Researcher: The binder covers a helical surface of an RNA polymerase sigma factor from Planococcaceae, where a hydrophobic patch lies among acidic side chains.

The target is: MDTQETVAQWYDDYGEAIFTYILMMVKDYQHAEDLTQETFVKAYRKHDTFLHQSSIKTWLFSIAQNTTKDYLRKKNPLQHYLDLSLNDRDLAPLPHQLMEMNEREVVLIHTLQKLKPSYRQVIVLRKLKEFSTKETAEVLGWSDSKVKSTLQRGLQELKYKLIEGGFRYEAII

The starting minibinder, 66 residues with two helices, is: DEDDEDDEDDEDDEDDEEVLVILVIFYYRVRSRLRSGGLSGSTQKHLISKLRNLSRTIQKVLARLR

Predicted complex (target, then binder):
Amino acid sequence: MDTQETVAQWYDDYGEAIFTYILMMVKDYQHAEDLTQETFVKAYRKHDTFLHQSSIKTWLFSIAQNTTKDYLRKKNPLQHYLDLSLNDRDLAPLPHQLMEMNEREVVLIHTLQKLKPSYRQVIVLRKLKEFSTKETAEVLGWSDSKVKSTLQRGLQELKYKLIEGGFRYEAII
Amino acid sequence: DEDDEDDEDDEDDEDDEEVLVILVIFYYRVRSRLRSGGLSGSTQKHLISKLRNLSRTIQKVLARLR
Repeated sequence: MDTQETVAQWYDDYGEAIFTYILMMVKDYQHAEDLTQETFVKAYRKHDTFLHQSSIKTWLFSIAQNTTKDYLRKKNPLQHYLDLSLNDRDLAPLPHQLMEMNEREVVLIHTLQKLKPSYRQVIVLRKLKEFSTKETAEVLGWSDSKVKSTLQRGLQELKYKLIEGGFRYEAII
Repeated sequence: DEDDEDDEDDEDDEDDEEVLVILVIFYYRVRSRLRSGGLSGSTQKHLISKLRNLSRTIQKVLARLR
């Protein structure tokens, strides 16, 4: 399979997973679409540098993570330091996937978006996208130890926010 | 004389031609998926939005190449 067909297949296989991850981070549908496109353009440009030392999925998510981080830094450099939400007034509906979710899943997604970025990133990667600790560390540029400790603290905060909102917690494990 | 030594174009033009090709391929992959049917209304709206974004990006790249 040539390079164009290979990257086209990656786009088919991983484009939606990457889009939903980016959307959780930037909370803007159109910007998440732009960043997803940019991720796969970069994957095409960098195809020759992929050394197969990680899975394709992990490598693509690393590109998506870096692309998204660069976008957020340019949009609001001060906000990057302060770890602020991009759209506080906005509980904007997530994409078509929210309309296909039960009520508990919708509450979970909206609550994840209220978490600070590091908690949201690690929970989404580890629990929703089912990356291992090592893969998550690779995507985020963290140590395995930081992934584990941040996940533990992040899950506790998520649990607290769900209970505060009156949601039954048992669905989160 | 037409030699403009502001070397901003060389590598960008090559990249733009390759980027155009891959973006067009992505566009037809999404279009094919949309035409296959059996999609929920929310999935259809999402794919139409992807096509719209891809089309805008393709037009920007075309403008730079022309």

How do they meet?

Modeller: Every structure, and every gain, loss or tie, is computed rather than measured. I label target residues as such; all others are the binder's. The first helix lays Ile22 and Phe26 across target Val7, Tyr11, Phe40 and Tyr44. The second brings His46 and Lys50 to target Glu16.

Researcher: Is the first trial, p.Val21Ala + p.His46Arg + p.Thr57Ser, a gain or a loss for binding?

Modeller: A predicted gain, so it becomes the working design, on which trials build. His46 hydrogen-bonds to target Glu16 and Tyr29, whereas Arg46 forms a salt bridge with that glutamate and rests against target His96. Ser57 keeps threonine's hydrogen bond to target Gln37, and position 21 still grazes target Gln4. The added charge plausibly suits this acidic area, though its effect is not isolated.

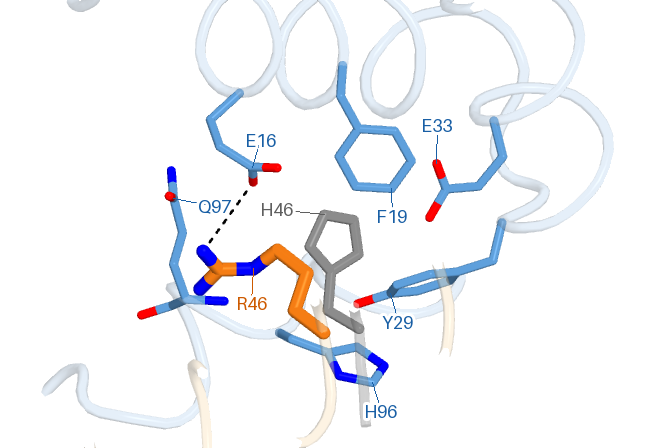
The p.His46Arg site, with the old side chain gray, the new one orange, and target residues including Glu16, Tyr29 and His96 blue. Throughout, dashed lines are the polar contacts of just the one model drawn; the discussion ignores those that don't recur across predictions.

Researcher: Is the binder worse after p.Arg29Asp + p.Arg46Thr?

Modeller: No, it is predicted to bind about the same, and the working design stays. Both positions lose steady contact, including salt bridges from Arg29 to target Glu5 and Asp12 and from Arg46 to target Glu16. The binder adopts a different pose, so the tie says little about those bridges in the earlier one.

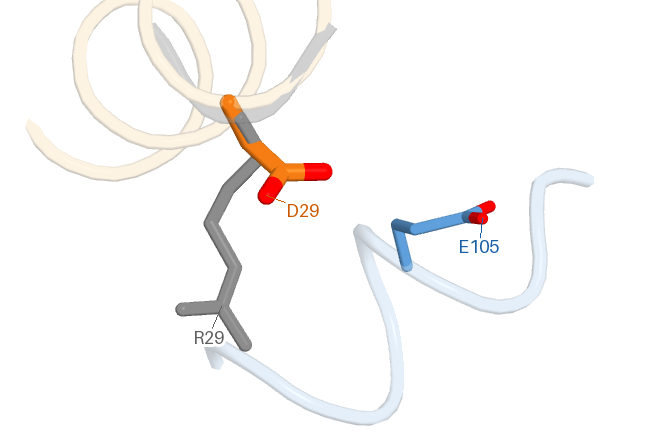
The p.Arg29Asp site with target Glu105, the old binder laid onto the new pose.

Researcher: Is p.Ser42Ala + p.Asn53Ala a favourable change?

Modeller: Yes, favourable in the predictions, and both are kept. On the second helix, Ala42 settles against target Glu100, which serine only brushes. Ala53 lies against target Glu33, as asparagine does, and adds a backbone hydrogen bond with target Gln37. Alanine is small and favours helices, which may help this one sit closely.

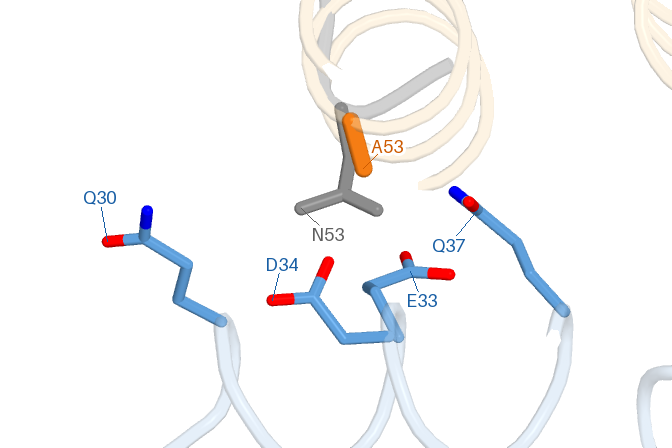
The p.Asn53Ala site with target Gln30, Glu33, Asp34 and Gln37.

Researcher: Should I expect p.Asp6Phe + p.Glu11Phe + p.Ala21Val to boost binding?

Modeller: No, expect a decline. Both phenylalanines replace residues without steady partners: Phe6, in a loop, reaches target Lys46, Ile63 and Asn66, while Phe11 skims target Glu38 and Arg45. Position 21 stays marginal. The pose shifts and brings Asp7 near target Asp70, so repulsion may offset the new packing.

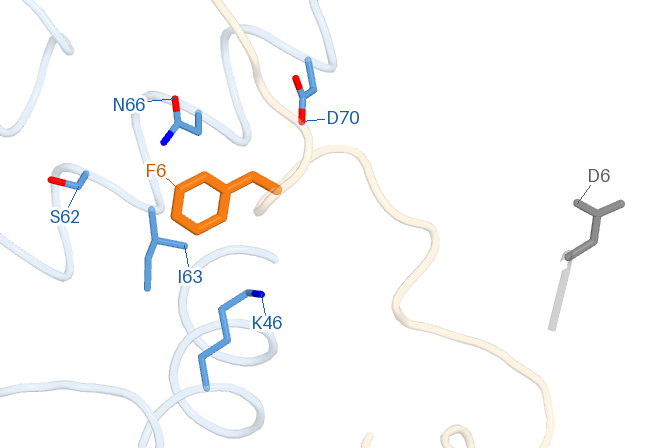
The p.Asp6Phe site with target Lys46, Ile63 and Asn66, the old binder laid onto the new pose.

Researcher: Is p.Val30Ile + p.Lys50Gln a gain or a loss?

Modeller: A large predicted loss. In the working design, Val30 and Lys50 both lean on target Tyr11, and Lys50 pairs with target Glu16. Neutral glutamine cannot form that salt bridge and isoleucine adds bulk, but the variant cannot be placed reliably, so the cause is uncertain.

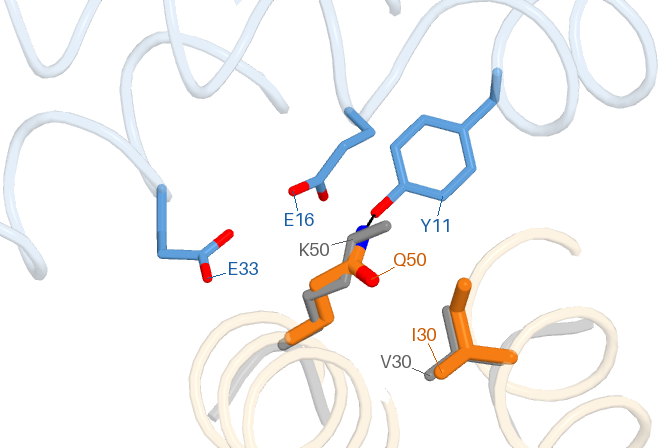
The p.Val30Ile + p.Lys50Gln sites with target Tyr11, Glu16 and Glu33.

Researcher: Does p.Asp15Glu + p.Leu23Val make a worse binder than the working design?

Modeller: Yes, modelled binding is far worse. Asp15 forms a salt bridge with target Arg45, which the longer Glu15 hardly meets despite its identical charge. Leu23 lightly touches target Gln37 and Val41, and Val23 only the latter. Bridge geometry may matter, as may valine's poorer fit in a helix.

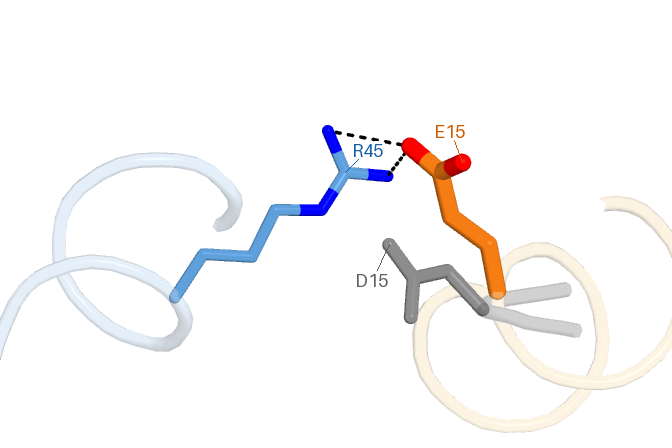
The p.Asp15Glu site with target Arg45.

Researcher: Would p.Asp10Asn + p.Phe26Met be favourable?

Modeller: Neutral, as predicted, so neither is kept. Position 10 has no steady partner either way. Met26 retains phenylalanine's contacts with target Tyr11 and Phe40, but trades target Val7 and Ala8 for Gln37 as the pose shifts. A flexible hydrophobic chain can apparently stand in for the ring.

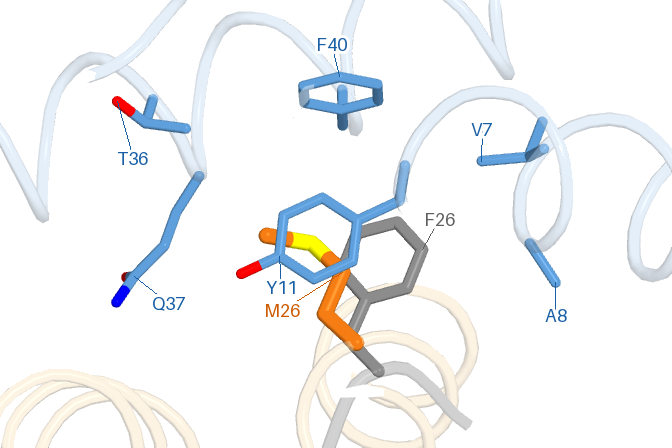
The p.Phe26Met site with target Val7, Ala8, Tyr11, Gln37 and Phe40.

Researcher: Should I expect a boost from p.Ile22Leu + p.Phe26Met + p.Arg29Lys?

Modeller: Yes, a boost is predicted, and all three join the working design. In a shifted pose, Leu22 keeps isoleucine's contacts with target Gln4 and Tyr44 and adds target Val7, Ala8 and Val41. Met26 covers target Ala8 and Tyr11, giving up target Val7 and Phe40. Lys29 bridges to target Glu5, while target Asp12 passes from Arg29 to Arg33. Leucine's fuller coverage of the hydrophobic patch may contribute, but the gain belongs to the combination.

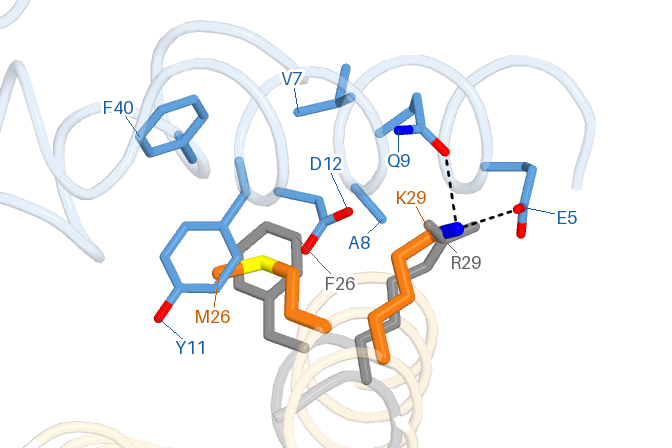
The p.Phe26Met + p.Arg29Lys sites with target Glu5, Ala8, Tyr11 and Asp12.

Researcher: Does p.Glu11Gln + p.Leu23Met come out as a gain or a loss?

Modeller: Seemingly neither; the prediction is a wash. Gln11 drops glutamate's faint contact with target Arg45. Leu23 only grazes target Val41, and Met23 merely adds a brush with target Gln37, so little changes.

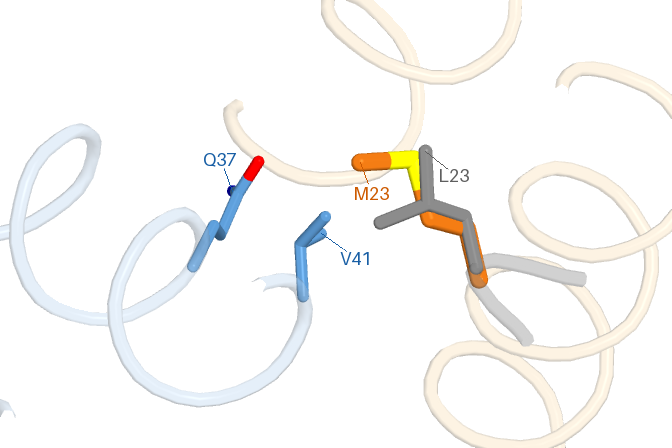
The p.Leu23Met site with target Gln37 and Val41.

Researcher: Is binding worse after p.Leu23Phe + p.Met26Arg?

Modeller: Yes, it is computed to be far worse, and no dependable pose emerges. Arginine puts a charge where Met26 covers target Ala8 and Tyr11, and burying a charge is usually costly. That is a plausible cause, though the bulkier Phe23, replacing a light contact with target Val41, could share the blame.

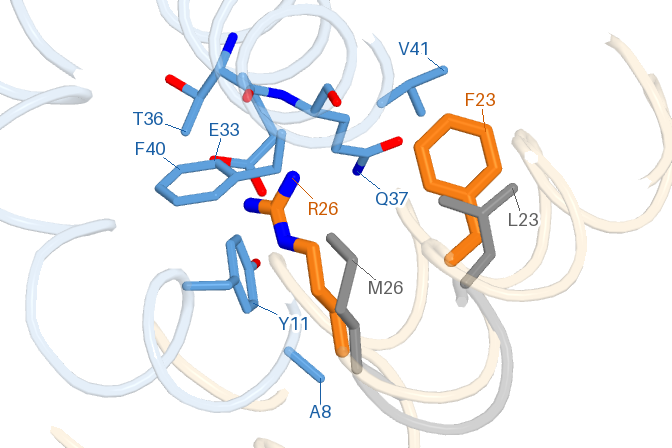
The p.Leu23Phe + p.Met26Arg variant laid onto the earlier pose, with target Ala8, Tyr11 and Val41.

Researcher: Does p.Glu2Asn + p.Arg33Ser + p.Ala42Glu favour binding?

Modeller: It is predicted to neither help nor harm, so the working design stands. Position 2 remains without steady contact, and position 42 swaps a slight touch of target Met99 and Glu100 for one of target Gln97. Ser33 loses the salt bridge to target Asp12, suggesting that this bridge is dispensable here.

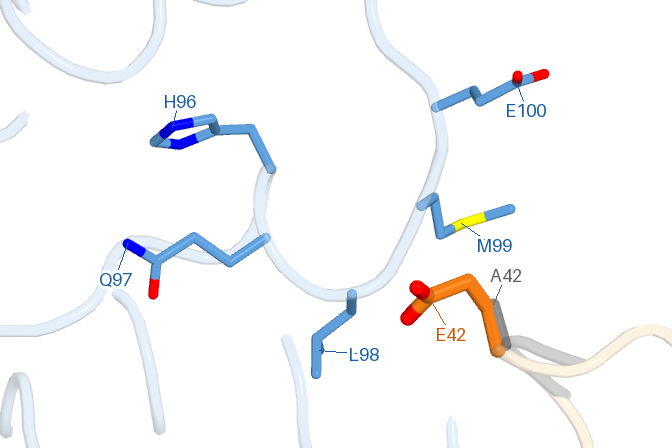
The p.Ala42Glu site with target Gln97, Met99 and Glu100.

Researcher: Is p.Lys50Met + p.Ser57Glu likely to boost binding?

Modeller: No, expect a steep decline. Methionine resembles the lysine stem that lies on target Tyr11, but lacks the charge for target Glu16. Glutamate replaces a small hydrogen-bond partner of target Gln37 with a larger, negative one. Either could hurt, and the variant's placement is too uncertain to show new contacts.

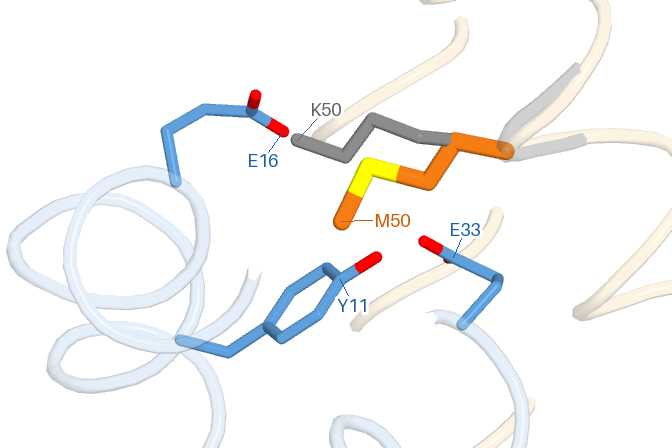
The p.Lys50Met site with target Tyr11, Glu16 and Glu33, the variant laid onto the earlier pose.

Researcher: Gain or loss for p.Ile25Asp + p.Lys50Asn?

Modeller: A large computed loss. Asp25 turns isoleucine's packing against target Gln4 into a hydrogen bond. Asn50 hydrogen-bonds to target Tyr11 but forfeits the salt bridge with target Glu16, and Lys29 loses its bridge to target Glu5. The new hydrogen bonds seem a poor exchange for hydrophobic contact and charge pairing.

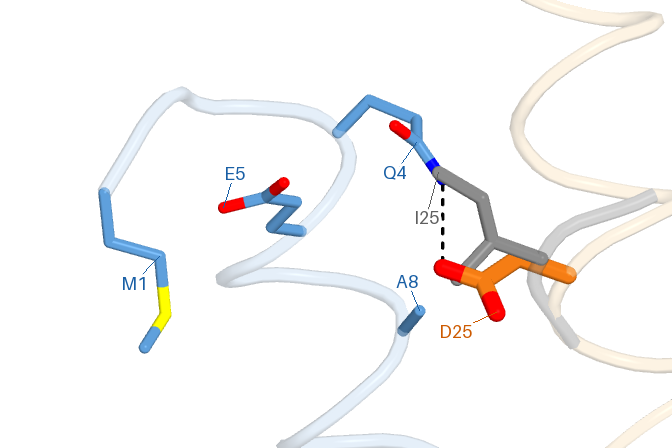
The p.Ile25Asp site with target Gln4, Glu5 and Ala8.

Researcher: Is the binder worse with p.Asp7Trp + p.Arg46Lys?

Modeller: Yes, predicted binding is worse. Arg46 by now bridges target Glu16 and Glu33 and lies against target Phe19; lysine keeps only target Glu16. Lys50 also slips off target Tyr11, while Trp7 gains just a glancing contact with target Asp70. Arginine's broad charged group may span the two acids better.

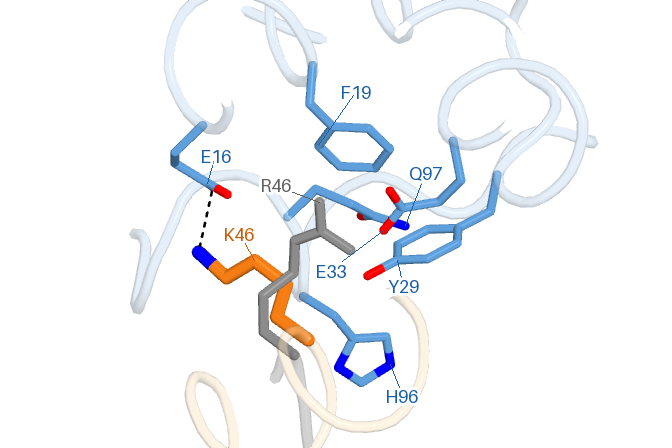
The p.Arg46Lys site with target Glu16, Phe19 and Glu33.

Researcher: Is p.Lys50Tyr + p.Leu54His favourable?

Modeller: No, strongly unfavourable in the predictions. Tyrosine removes the charge facing target Glu16, and histidine puts a polar ring where Leu54 rests on target Tyr11 and Gln37. Without a trustworthy pose, these explanations rest on the old contacts alone.

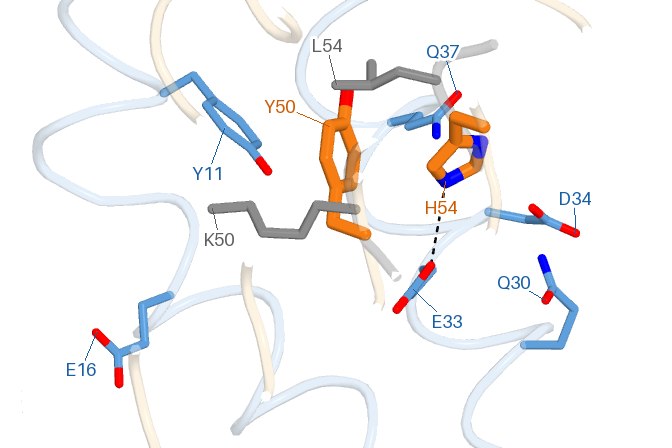
The p.Lys50Tyr + p.Leu54His sites with target Tyr11, Glu16 and Gln37.

Researcher: Should p.Glu5Gln + p.Asp6Glu + p.Arg46Gln boost binding?

Modeller: No, expect a decline. Loop positions 5 and 6 have no steady partners before or after. Gln46 loses arginine's salt bridges to target Glu16 and Glu33 and only skims the surface, which seems the likeliest cause in this pose.

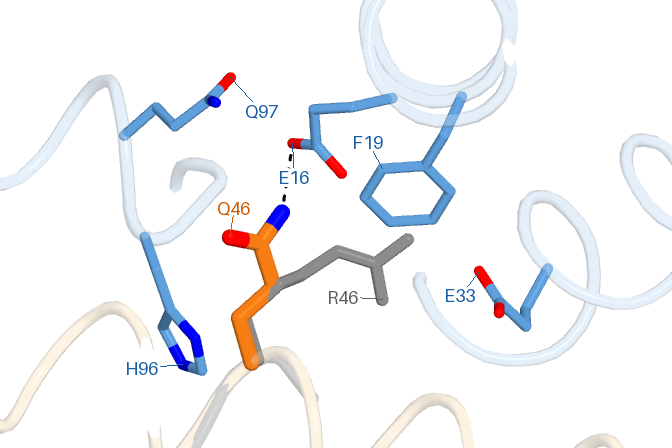
The p.Arg46Gln site with target Glu16, Phe19, Glu33 and His96.

Researcher: Would you call p.Asp15Val + p.Lys29Ala + p.Arg33Lys a gain or a loss?

Modeller: A large loss, as modelled. Val15 cannot keep the salt bridge to target Arg45, and Ala29 gives up lysine's contacts with target Glu5, Ala8 and Gln9. Lys33 preserves the bridge to target Asp12, so the two removed charges are the stronger suspects.

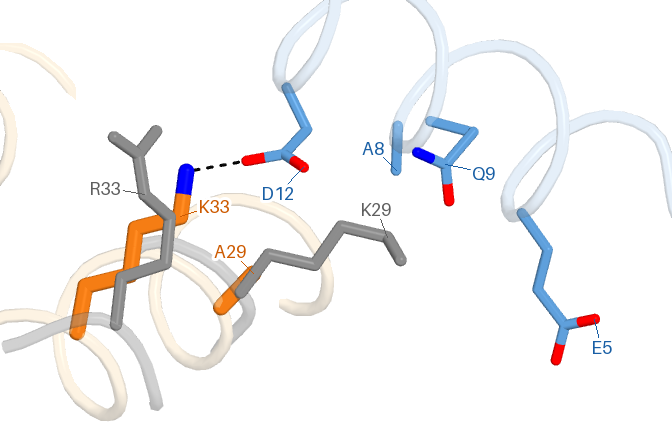
The p.Lys29Ala + p.Arg33Lys sites with target Glu5, Ala8, Gln9 and Asp12.

Researcher: Does p.Leu23Tyr + p.Leu34Tyr leave the binder worse than the working design?

Modeller: No, it is predicted to bind better, and both are kept. Where Leu23 scarcely reaches target Val41, Tyr23 lies against both that residue and target Gln37. A ring with a polar tip may suit this partly polar spot. Position 34 makes no steady contact either way, though an indirect contribution remains possible.

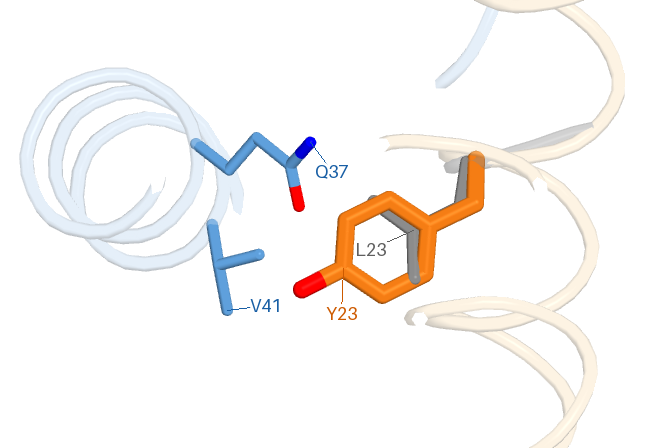
The p.Leu23Tyr site with target Gln37 and Val41.

Researcher: Which design is best overall?

Modeller: That one, with a confidently modelled interface and predicted binding far better than the start's. Its sequence is: DEDDEDDEDDEDDEDDEEVLALYVIMYYKVRSRYRSGGLSGATQKRLISKLRALSRSIQKVLARLR

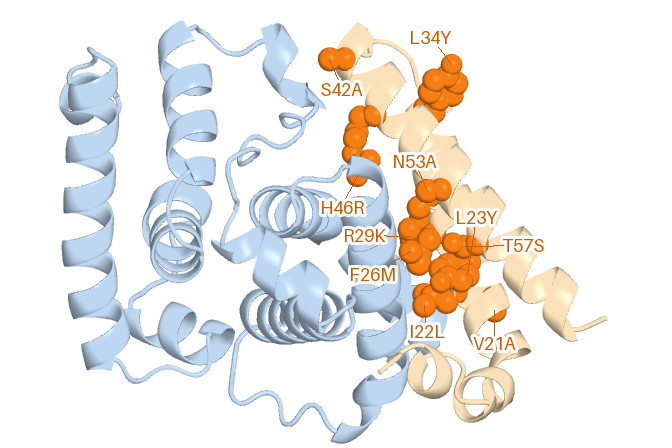
The whole final complex, target pale blue and binder pale orange, with side chains that differ from the start as orange spheres.

Researcher: What does this target want from a binder?

Modeller: The predictions favour a hydrophobic face on the first helix, with Leu22, Tyr23, Ile25 and Met26 covering the area around target Ala8, Tyr11, Val41 and Tyr44. Complementary charges flank it: Asp15 for target Arg45, Lys29 for target Glu5, Arg46 for target Glu16 and Glu33, and Lys50 for target Glu16. Beside target Gln37, they favour small Ala53, hydrophobic Leu54 and hydrogen-bonding Ser57.

They argue against replacing Lys50, since every trial doing so fares far worse. They also disfavour charges at 25 or 26, losing the salt bridge at 15 and, while this pose holds, shedding those at 29 or 46. Bulky aromatics in the acidic loop bring no predicted benefit. Because the substitutions come in groups, each single-position preference remains an inference.